# Designing a nanobody against acylphosphatase

The target is acylphosphatase from Tremellomycetes.

Target sequence: MPHDTMELITFKVTGVVQGVSFRYYTQREALSLGLRGWCHNHPDESVEGVAVGDKDEIAQFTKYLHRGPKYAQVAHVDVVKVAQPSEAQIAEAMGEGSGDRQFEIRRWRG

Starting nanobody, numbered sequentially rather than by an antibody scheme: QVQLQESGGGLVAAGGSLRLSCAASGNDIRYYIMGWYRQAPGKERELVASIYGLVITEYADSVKGRFTISRDNAKNTVYLAMASLKPEDTAVYYCAAQKLTTTPDGGVILGDYDYWGQGTQVTVSS

Structure prediction before any mutation:
């Protein structure tokens, strides 16, 4: 696969998605797909985040977001996609993480 | 409809820093592609930086590494932090907005910027 199939997405998942381990299972799914990124709980009760990787794995991850874990009720998934993102775009979207995992659970900062 | 008001322009020595602000009213900037444009005398208006989605940013090559676009959704305000300023950065800086429109798969449809502020002058002395 050519490396020019790289995609960056931002996502926002609304519904009954906090308090159901959504972030934990989102992290697991992303790591199993080899994606980099992060997610957090937003004060508006949504789950938001970023994922970076190959378009095929991004598509599978997006299908997961629409389904969610067992007790979630996903009402809507907003996705904004950048095909072939530049290194600068990736760096800005990733921000500073702890470095523990390629896909991190973060706290909302504002 | 969104209304845009820039502030923070002025005179600054080369190598200096300045932060521009763009206060928006009438609608929530999260639903827009927000951008900063500049126009120097005798030159065409050019895109300097844009921000959209959760954290997607874009910069003109001439300002990469020196300028940072950011936003504060609680204040409905977009910022342009400008560092290592050069005389060629002298221009009127405009805040602009267009609705963020996506295809079903999340791709961004880029259109024309429909909403503009009145501009703020930045002058970098040598």
């Amino acid at each position: 696969m050519p490396h020019d199939t790289m995609e960056l997405i931002t996502f926002k998942v609304t519904g009954v998605v906090q308090g159901v381990s959504f972030r934990y299972y989102t992290q697991r799914e992303a790591l199993s797909l080899g994606l980099r990124g992060w997610c957090h709980n937003h004060p508006d009760e949504s789950v938001e985040g970023v994922a970076v990787g190959d378009k095929d794995e991004i598509a599978q991850f997006t299908k997961y977001l629409h389904r969610g874990p067992k007790y979630a009720q996903v009402a809507h998934v907003d996705v904004v996609k950048v095909a072939q993102p530049s290194e600068a775009q990736i760096a800005e979207a990733m921000g500073e993480g702890s470095g523990d995992r390629q896909f991190e659970i973060r706290r909302w900062r504002g | 409809q969104v209304q845009l008001q820039e502030s923070g322009g002025g005179l600054v020595a080369a190598g200096g820093s300045l932060r521009l602000s763009c206060a928006a009213s009438g609608n929530d900037i999260r639903y827009y592609i927000m951008g900063w444009y500049r126009q120097a005398p005798g030159k065409e208006r050019e895109l300097v930086a844009s921000i959209y989605g959760l954290v997607i940013t874009e910069y003109a090559d001439s300002v990469k590494g020196r300028f940072t676009i950011s936003r504060d959704n609680a204040k409905n305000t977009v910022y342009l932090a400008m560092a290592s300023l050069k005389p060629e950065d002298t221009a009127v800086y405009y805040c602009a907005a267009q609705k963020l429109t996506t295809t079903p798969d999340g791709g961004v449809i880029l259109g024309d910027y429909d909403y503009w502020g009145q501009g703020t002058q930045v002058t970098v002395s040598s």

All structures and binding effects here come from computed models of the complex, and none is measured.

## Binder loops at the target's strands

Does Gly107→Asp in the binder improve recognition of the target?

Prediction: Yes, recognition improves. Gly107, in the CDR3 loop, only grazes target Lys81, whereas aspartate forms a salt bridge with it. Pairing opposite charges probably explains the gain. This candidate becomes the parent sequence, the best design so far and the basis for further changes.

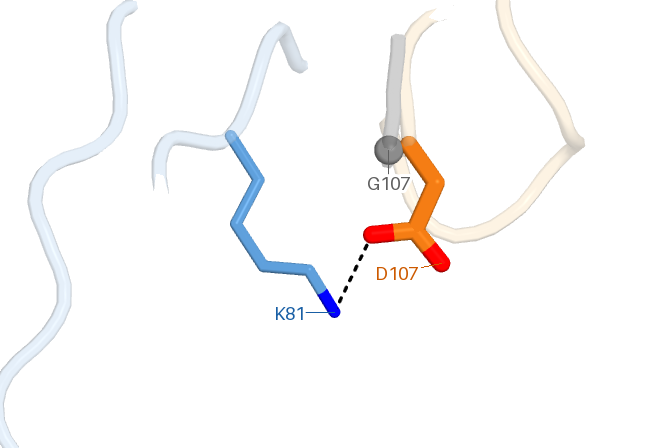
Gly107→Asp beside target Lys81, with the old residue in gray, the new side chain in orange and target residues in blue. Dashes in these pictures mark polar contacts in a single prediction; the text goes by what most predictions agree on, which may be fewer bonds.

Does Leu54→Phe raise, lower or preserve binding?

Prediction: It lowers binding sharply. Leu54, in the binder's CDR2 loop, nestles against target Thr10, Trp38, Glu48 and Gly49. With phenylalanine, no reliable binding arrangement emerges, suggesting that a larger, rigid ring fits this patch poorly. Leucine stays.

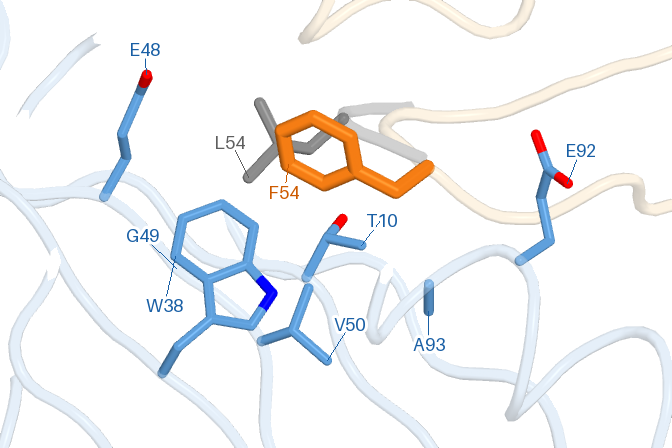
Leu54→Phe among target Thr10, Trp38, Glu48 and Gly49.

Is Tyr59→Leu worth making in the binder?

Prediction: Not for binding, which should stay about the same. Tyr59 in CDR2 only brushes target Glu92, and leucine makes no consistent contact, so there seems little to gain or lose. The parent sequence keeps tyrosine.

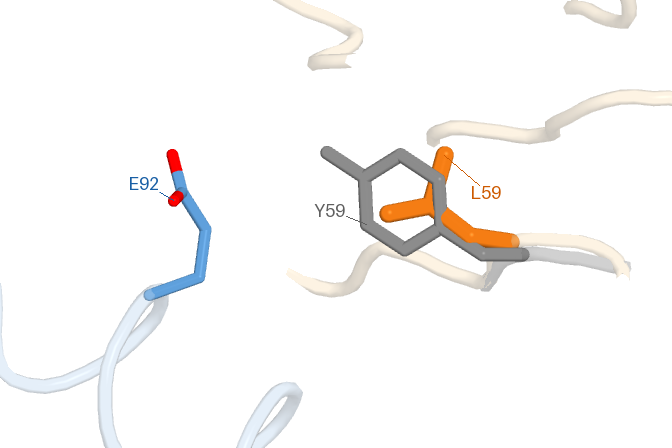
Tyr59→Leu near target Glu92.

Is the effect of Gly106→Phe on affinity enhancing, neutral or detrimental?

Prediction: Strongly detrimental. The backbone of Gly106 in CDR3 hydrogen-bonds to the backbone of target Lys81, while the candidate cannot be placed with confidence. Having no side chain may let glycine bring the two backbones together, and it is retained.

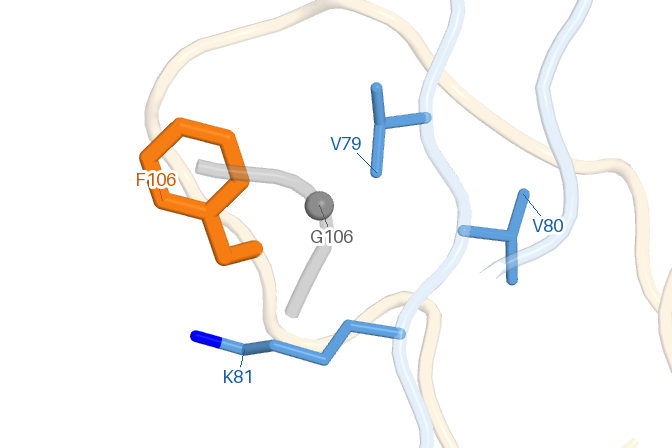
Gly106→Phe, overlaid on the parent pose, with target Val79, Val80 and Lys81.

True or false: would Leu100→Thr + Thr102→Lys outperform the parent sequence in binding?

Prediction: False, it would fall far short. Both original CDR3 residues lightly touch target Val80, and Thr102 also grazes target Val79. The candidate yields no dependable complex and is dropped. A long, charged lysine may suit these valines poorly, but either change could be responsible.

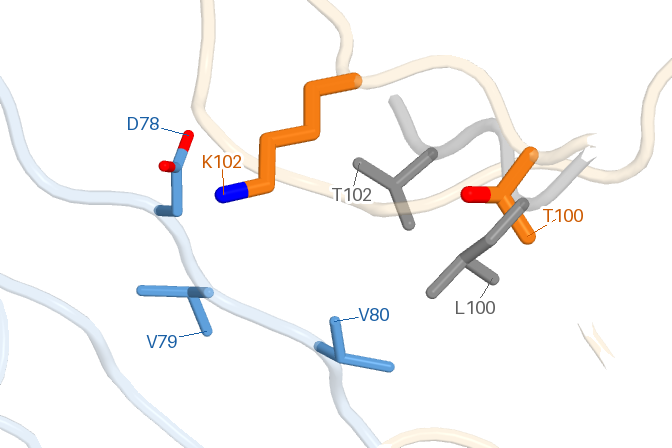
Leu100→Thr + Thr102→Lys, overlaid on the parent pose, with target Asp78, Val79 and Val80.

Would Tyr52→Leu make a better or a worse binder?

Prediction: A much worse binder. Tyr52 in CDR2 rests against target Val80, and with leucine the binder's placement becomes uncertain. Leucine is also hydrophobic, so the broad shape of the ring may be what matters. Tyrosine stays.

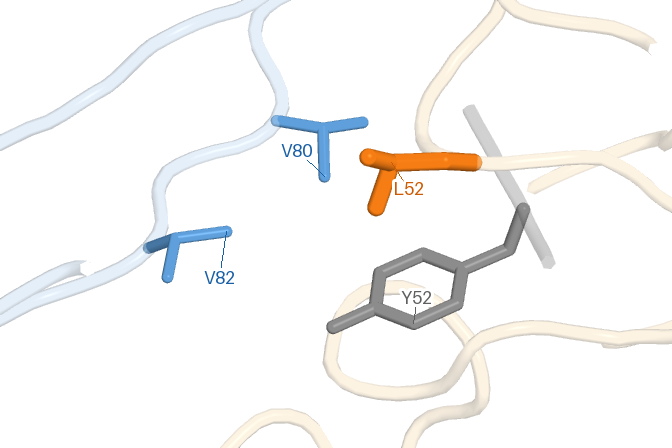
Tyr52→Leu beside target Val80 and Val82.

Does Gly106→Leu improve recognition of the target?

Prediction: No, recognition worsens greatly. The parent sequence has a backbone hydrogen bond from this position to target Lys81, but the candidate has no convincing fit and is discarded. Leucine fares like phenylalanine, which suggests that the position lacks room or needs glycine's flexibility.

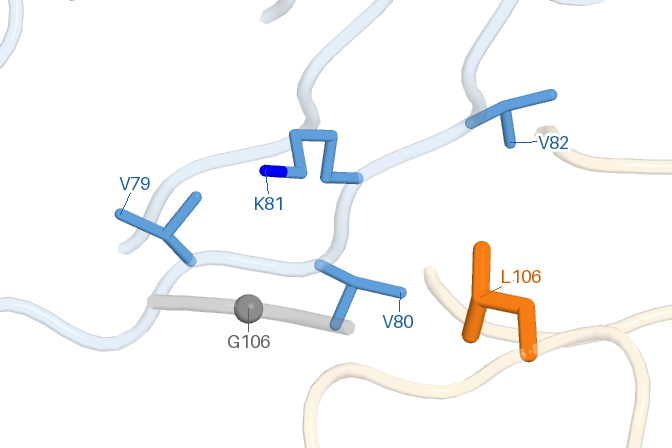
Gly106→Leu, overlaid on the parent pose, along target Val79 to Val82.

## The target's helices and neighboring strands

Does Val55→Met + Asp105→Phe raise, lower or preserve binding?

Prediction: It raises binding. In CDR2, Met55 keeps valine's contact with target Ala93 and also reaches target Val50. In CDR3, Asp105 forms a salt bridge with target Lys81 in the starting design, but in the parent sequence it only skims that lysine and target Val79. Phe105 instead lies against Ala59, Thr62 and Lys63 on a target helix.

Elsewhere, binder Thr57 gains a hydrogen bond to target Glu92, and binder Ile56 loses its packing against target Leu8. Broader nonpolar contact plausibly drives the gain, though neither change can be credited alone. Both enter the parent sequence.

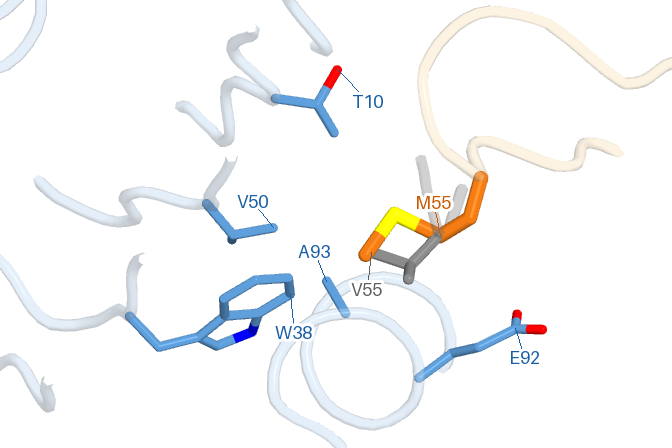
Val55→Met with target Trp38, Val50, Glu92 and Ala93.

Is Thr57→Arg worth making?

Prediction: Probably not, as binding is expected to fall steeply. Thr57 in CDR2 hydrogen-bonds to target Glu92 and, through its backbone, to target Gln89. Arginine could in principle pair with the glutamate, yet the candidate finds no trustworthy orientation. A short polar side chain may fit the spacing better, and threonine is kept.

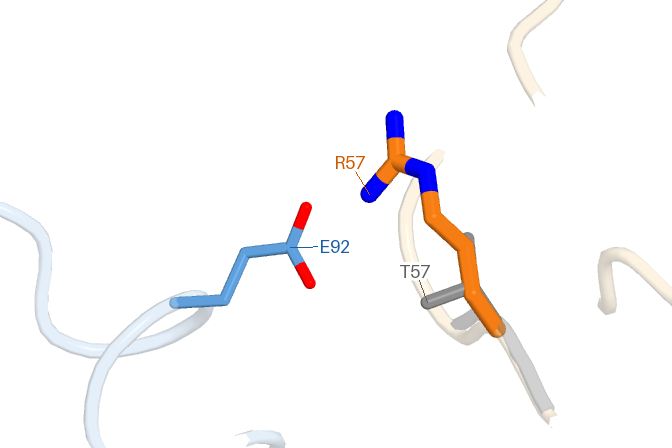
Thr57→Arg, overlaid on the parent pose, near target Glu92.

How would you classify Leu54→Ser for affinity: enhancing, neutral or detrimental?

Prediction: Strongly detrimental. Leucine's packing against target Thr10, Trp38, Glu48 and Gly49 gives way to an uncertain complex. Small, polar serine probably cannot fill the same space. Together with the phenylalanine result, this points to a need for a particular size and shape. Leucine remains.

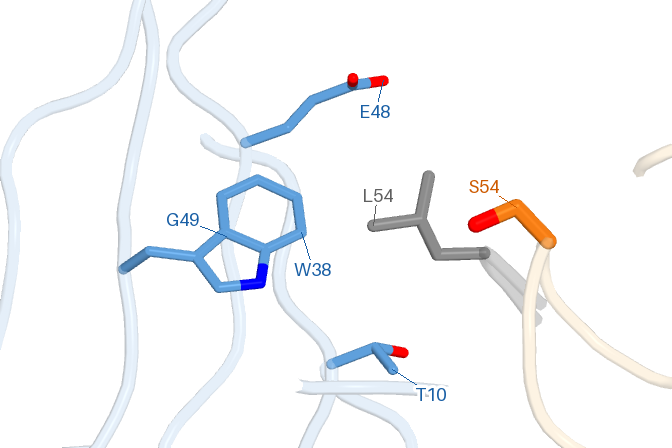
Leu54→Ser, overlaid on the parent pose, with target Thr10, Trp38, Glu48 and Gly49.

True or false: would Pro104→Tyr outperform the parent sequence in binding?

Prediction: True, it would. Pro104 in CDR3 makes a backbone hydrogen bond to target His66, whereas tyrosine spreads across Thr62, Lys63 and His66 of the target helix. Binder Thr102 also settles against target Val80. The ring probably helps by covering more of the helix, and Tyr104 joins the parent sequence.

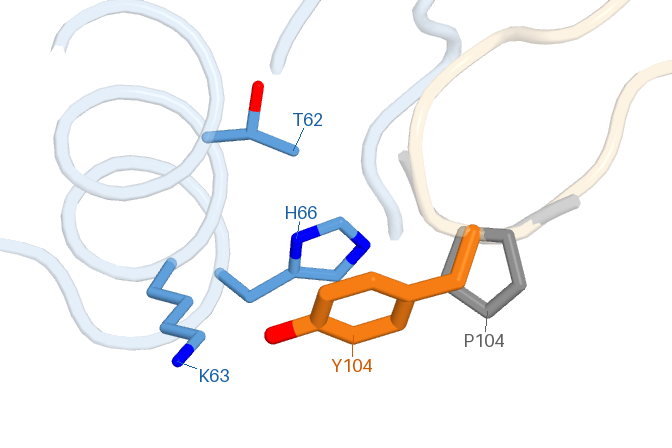
Pro104→Tyr with target Thr62, Lys63 and His66.

## In and around CDR3

Would Thr103→Ile + Gly106→Met make a better or a worse binder?

Prediction: A much worse binder. In the parent sequence, Thr103 just reaches target Val79 and Gly106 bonds to the backbone of target Lys81. The candidate lacks a credible binding mode and is set aside. Losing glycine is the likely cause, given the earlier single changes there, but isoleucine's own effect is unknown.

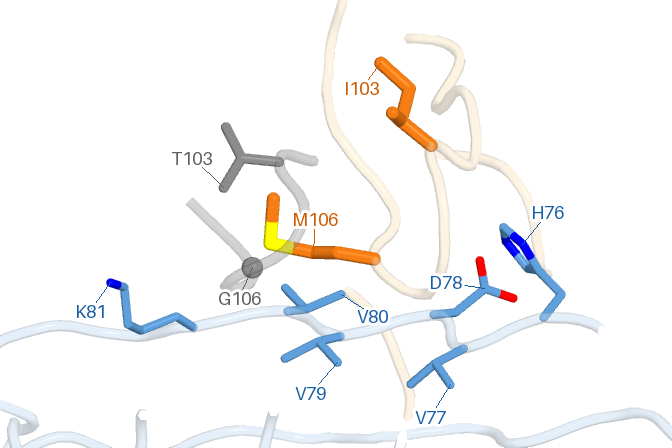
Thr103→Ile + Gly106→Met, overlaid on the parent pose, along target His76 to Lys81.

Does Tyr104→Trp + Asp107→His improve recognition of the target?

Prediction: No, recognition worsens greatly. Tyr104 covers target Thr62, Lys63 and His66, and Asp107 pairs with target Lys81, while the candidate cannot be positioned reliably. Histidine lacks the negative charge for that salt bridge, and tryptophan may be too bulky, but their effects cannot be separated. Neither is kept.

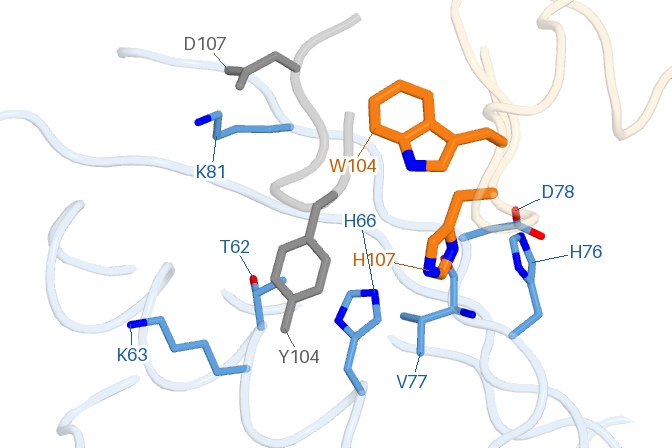
Tyr104→Trp + Asp107→His, overlaid on the parent pose, with target Thr62, Lys63, His66 and Lys81.

Does Gln98→Asn raise, lower or preserve binding?

Prediction: It lowers binding sharply. Gln98 in CDR3 has no consistent contact with the target, yet shortening it leaves the whole complex in doubt. The contacts do not explain this, although glutamine might support the loop's shape. It stays.

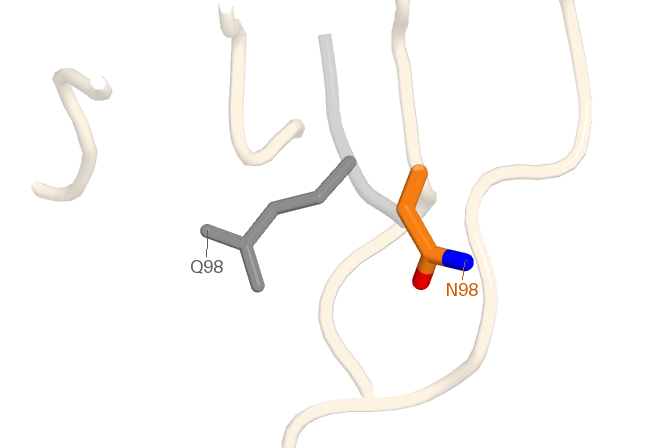
Gln98→Asn, with no target residue close enough to draw.

Is Ile56→Val + Thr102→Asn worth making?

Prediction: Probably not, as a large drop in binding is expected. Ile56 in CDR2 sits against target Thr10, Val80 and Val82. Thr102 in CDR3 also meets target Val80 and hydrogen-bonds to the backbone of target Val79. The candidate has no well-defined fit and is dropped. Valine's shorter reach, asparagine's different bonding geometry or both could be responsible.

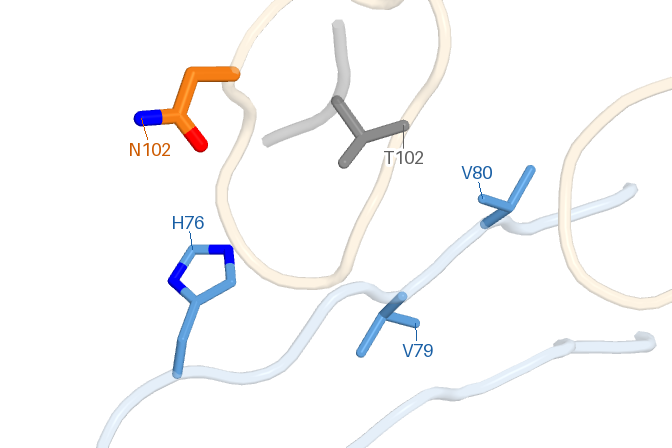
Thr102→Asn, overlaid on the parent pose, with target His76, Val79 and Val80.

Is the effect of Tyr104→Ser on affinity enhancing, neutral or detrimental?

Prediction: Detrimental. Where tyrosine lies across target Thr62, Lys63 and His66, serine only brushes target Thr62, His66 and Val79. Binder Thr102 loses its packing against target Val80, although binder Asp107 gains packing against target Lys81. This supports the idea that the ring's coverage of the helix matters, and tyrosine is retained.

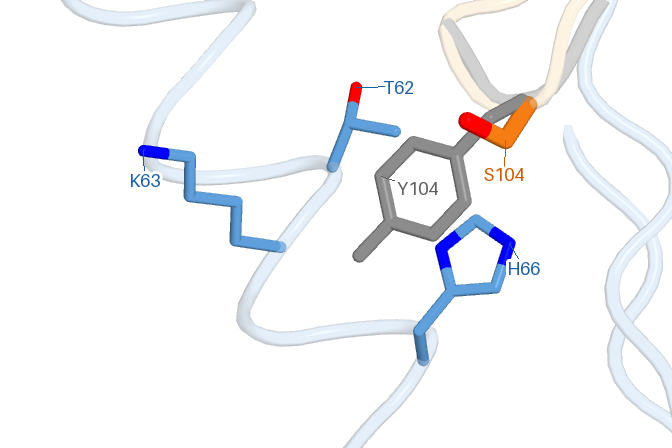
Tyr104→Ser with target Thr62, Lys63 and His66.

## The patch around target Trp38

True or false: would Leu54→Phe, made in the current parent sequence, outperform it in binding?

Prediction: False, it would again fall far short. This time phenylalanine does find a place, against target Thr10, Trp38, Val50 and Ala93. However, it gives up leucine's contacts with target Glu48 and Gly49 and the backbone hydrogen bond to target Thr10. The ring seems to fit only by shifting position, so leucine stays.

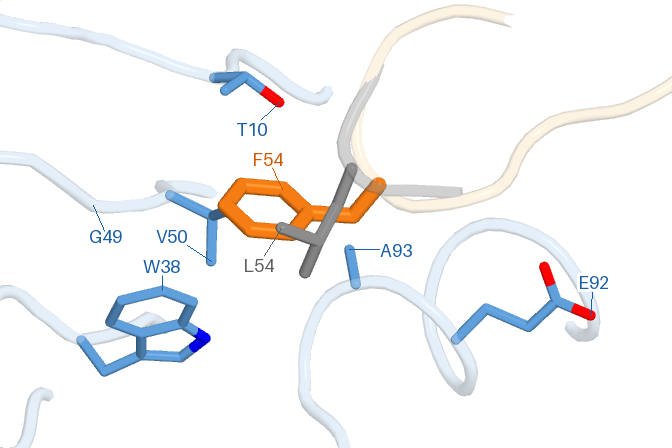
Leu54→Phe, with the parent binder overlaid on the candidate's pose, among target Thr10, Trp38, Val50 and Ala93.

Would Leu54→Pro make a better or a worse binder?

Prediction: A much worse binder. Leucine's four-residue patch and its backbone hydrogen bond to target Thr10 give way to an unreliable complex. Proline has less reach, constrains the backbone and lacks an amide hydrogen, any of which could disturb the fit. The parent sequence is unchanged.

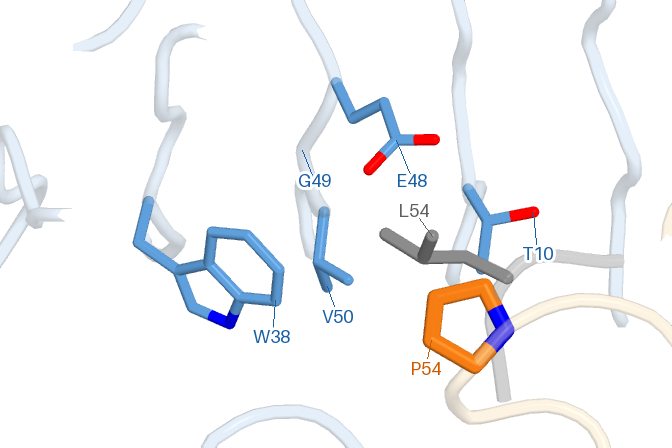
Leu54→Pro, overlaid on the parent pose, with target Thr10, Trp38, Glu48, Gly49 and Val50.

## The whole interface

The best design carries Val55→Met + Pro104→Tyr + Asp105→Phe + Gly107→Asp. It is predicted to bind far better than the starting nanobody, and its interface is modelled with confidence.

Final sequence: QVQLQESGGGLVAAGGSLRLSCAASGNDIRYYIMGWYRQAPGKERELVASIYGLMITEYADSVKGRFTISRDNAKNTVYLAMASLKPEDTAVYYCAAQKLTTTYFGDVILGDYDYWGQGTQVTVSS

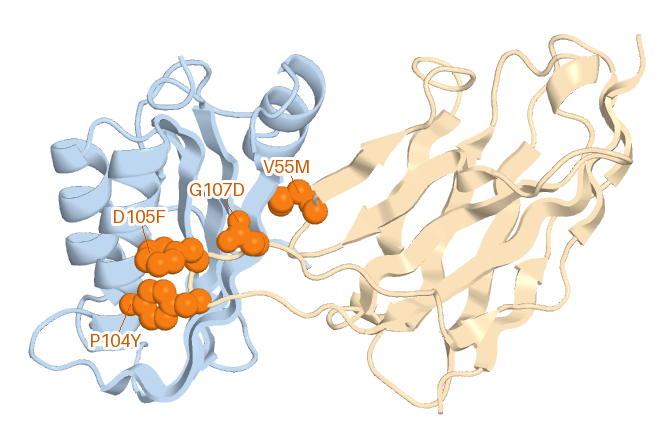
The final complex, with the target in pale blue, the binder in pale orange and side chains that differ from the start as orange spheres.

In CDR2, the predictions favor closely fitting, largely hydrophobic side chains: Tyr52 on target Val80, Leu54 on the patch around target Trp38, Met55 on target Trp38, Val50 and Ala93, and Ile56 on target Thr10, Val80 and Val82. Short, polar Thr57 adds hydrogen bonds to target Gln89 and Glu92. In CDR1, the untested Arg30 pairs with target Asp44, though it lies near the like charge of target Lys12.

In CDR3, they favor aromatic Tyr104 and Phe105 on the target helix spanning Ala59 to His66, with Phe105 supported only jointly with Met55. Along the target strand, Thr102 meets target Val79 and Val80, while glycine at 106 and a negative charge at 107 engage the backbone and side chain of target Lys81.

The predictions argue against bulk at binder position 106, phenylalanine, serine or proline at 54, arginine at 57 and loss of the ring at 52 or 104. They also advise against shortening binder Gln98, even though it has no steady contact with the target.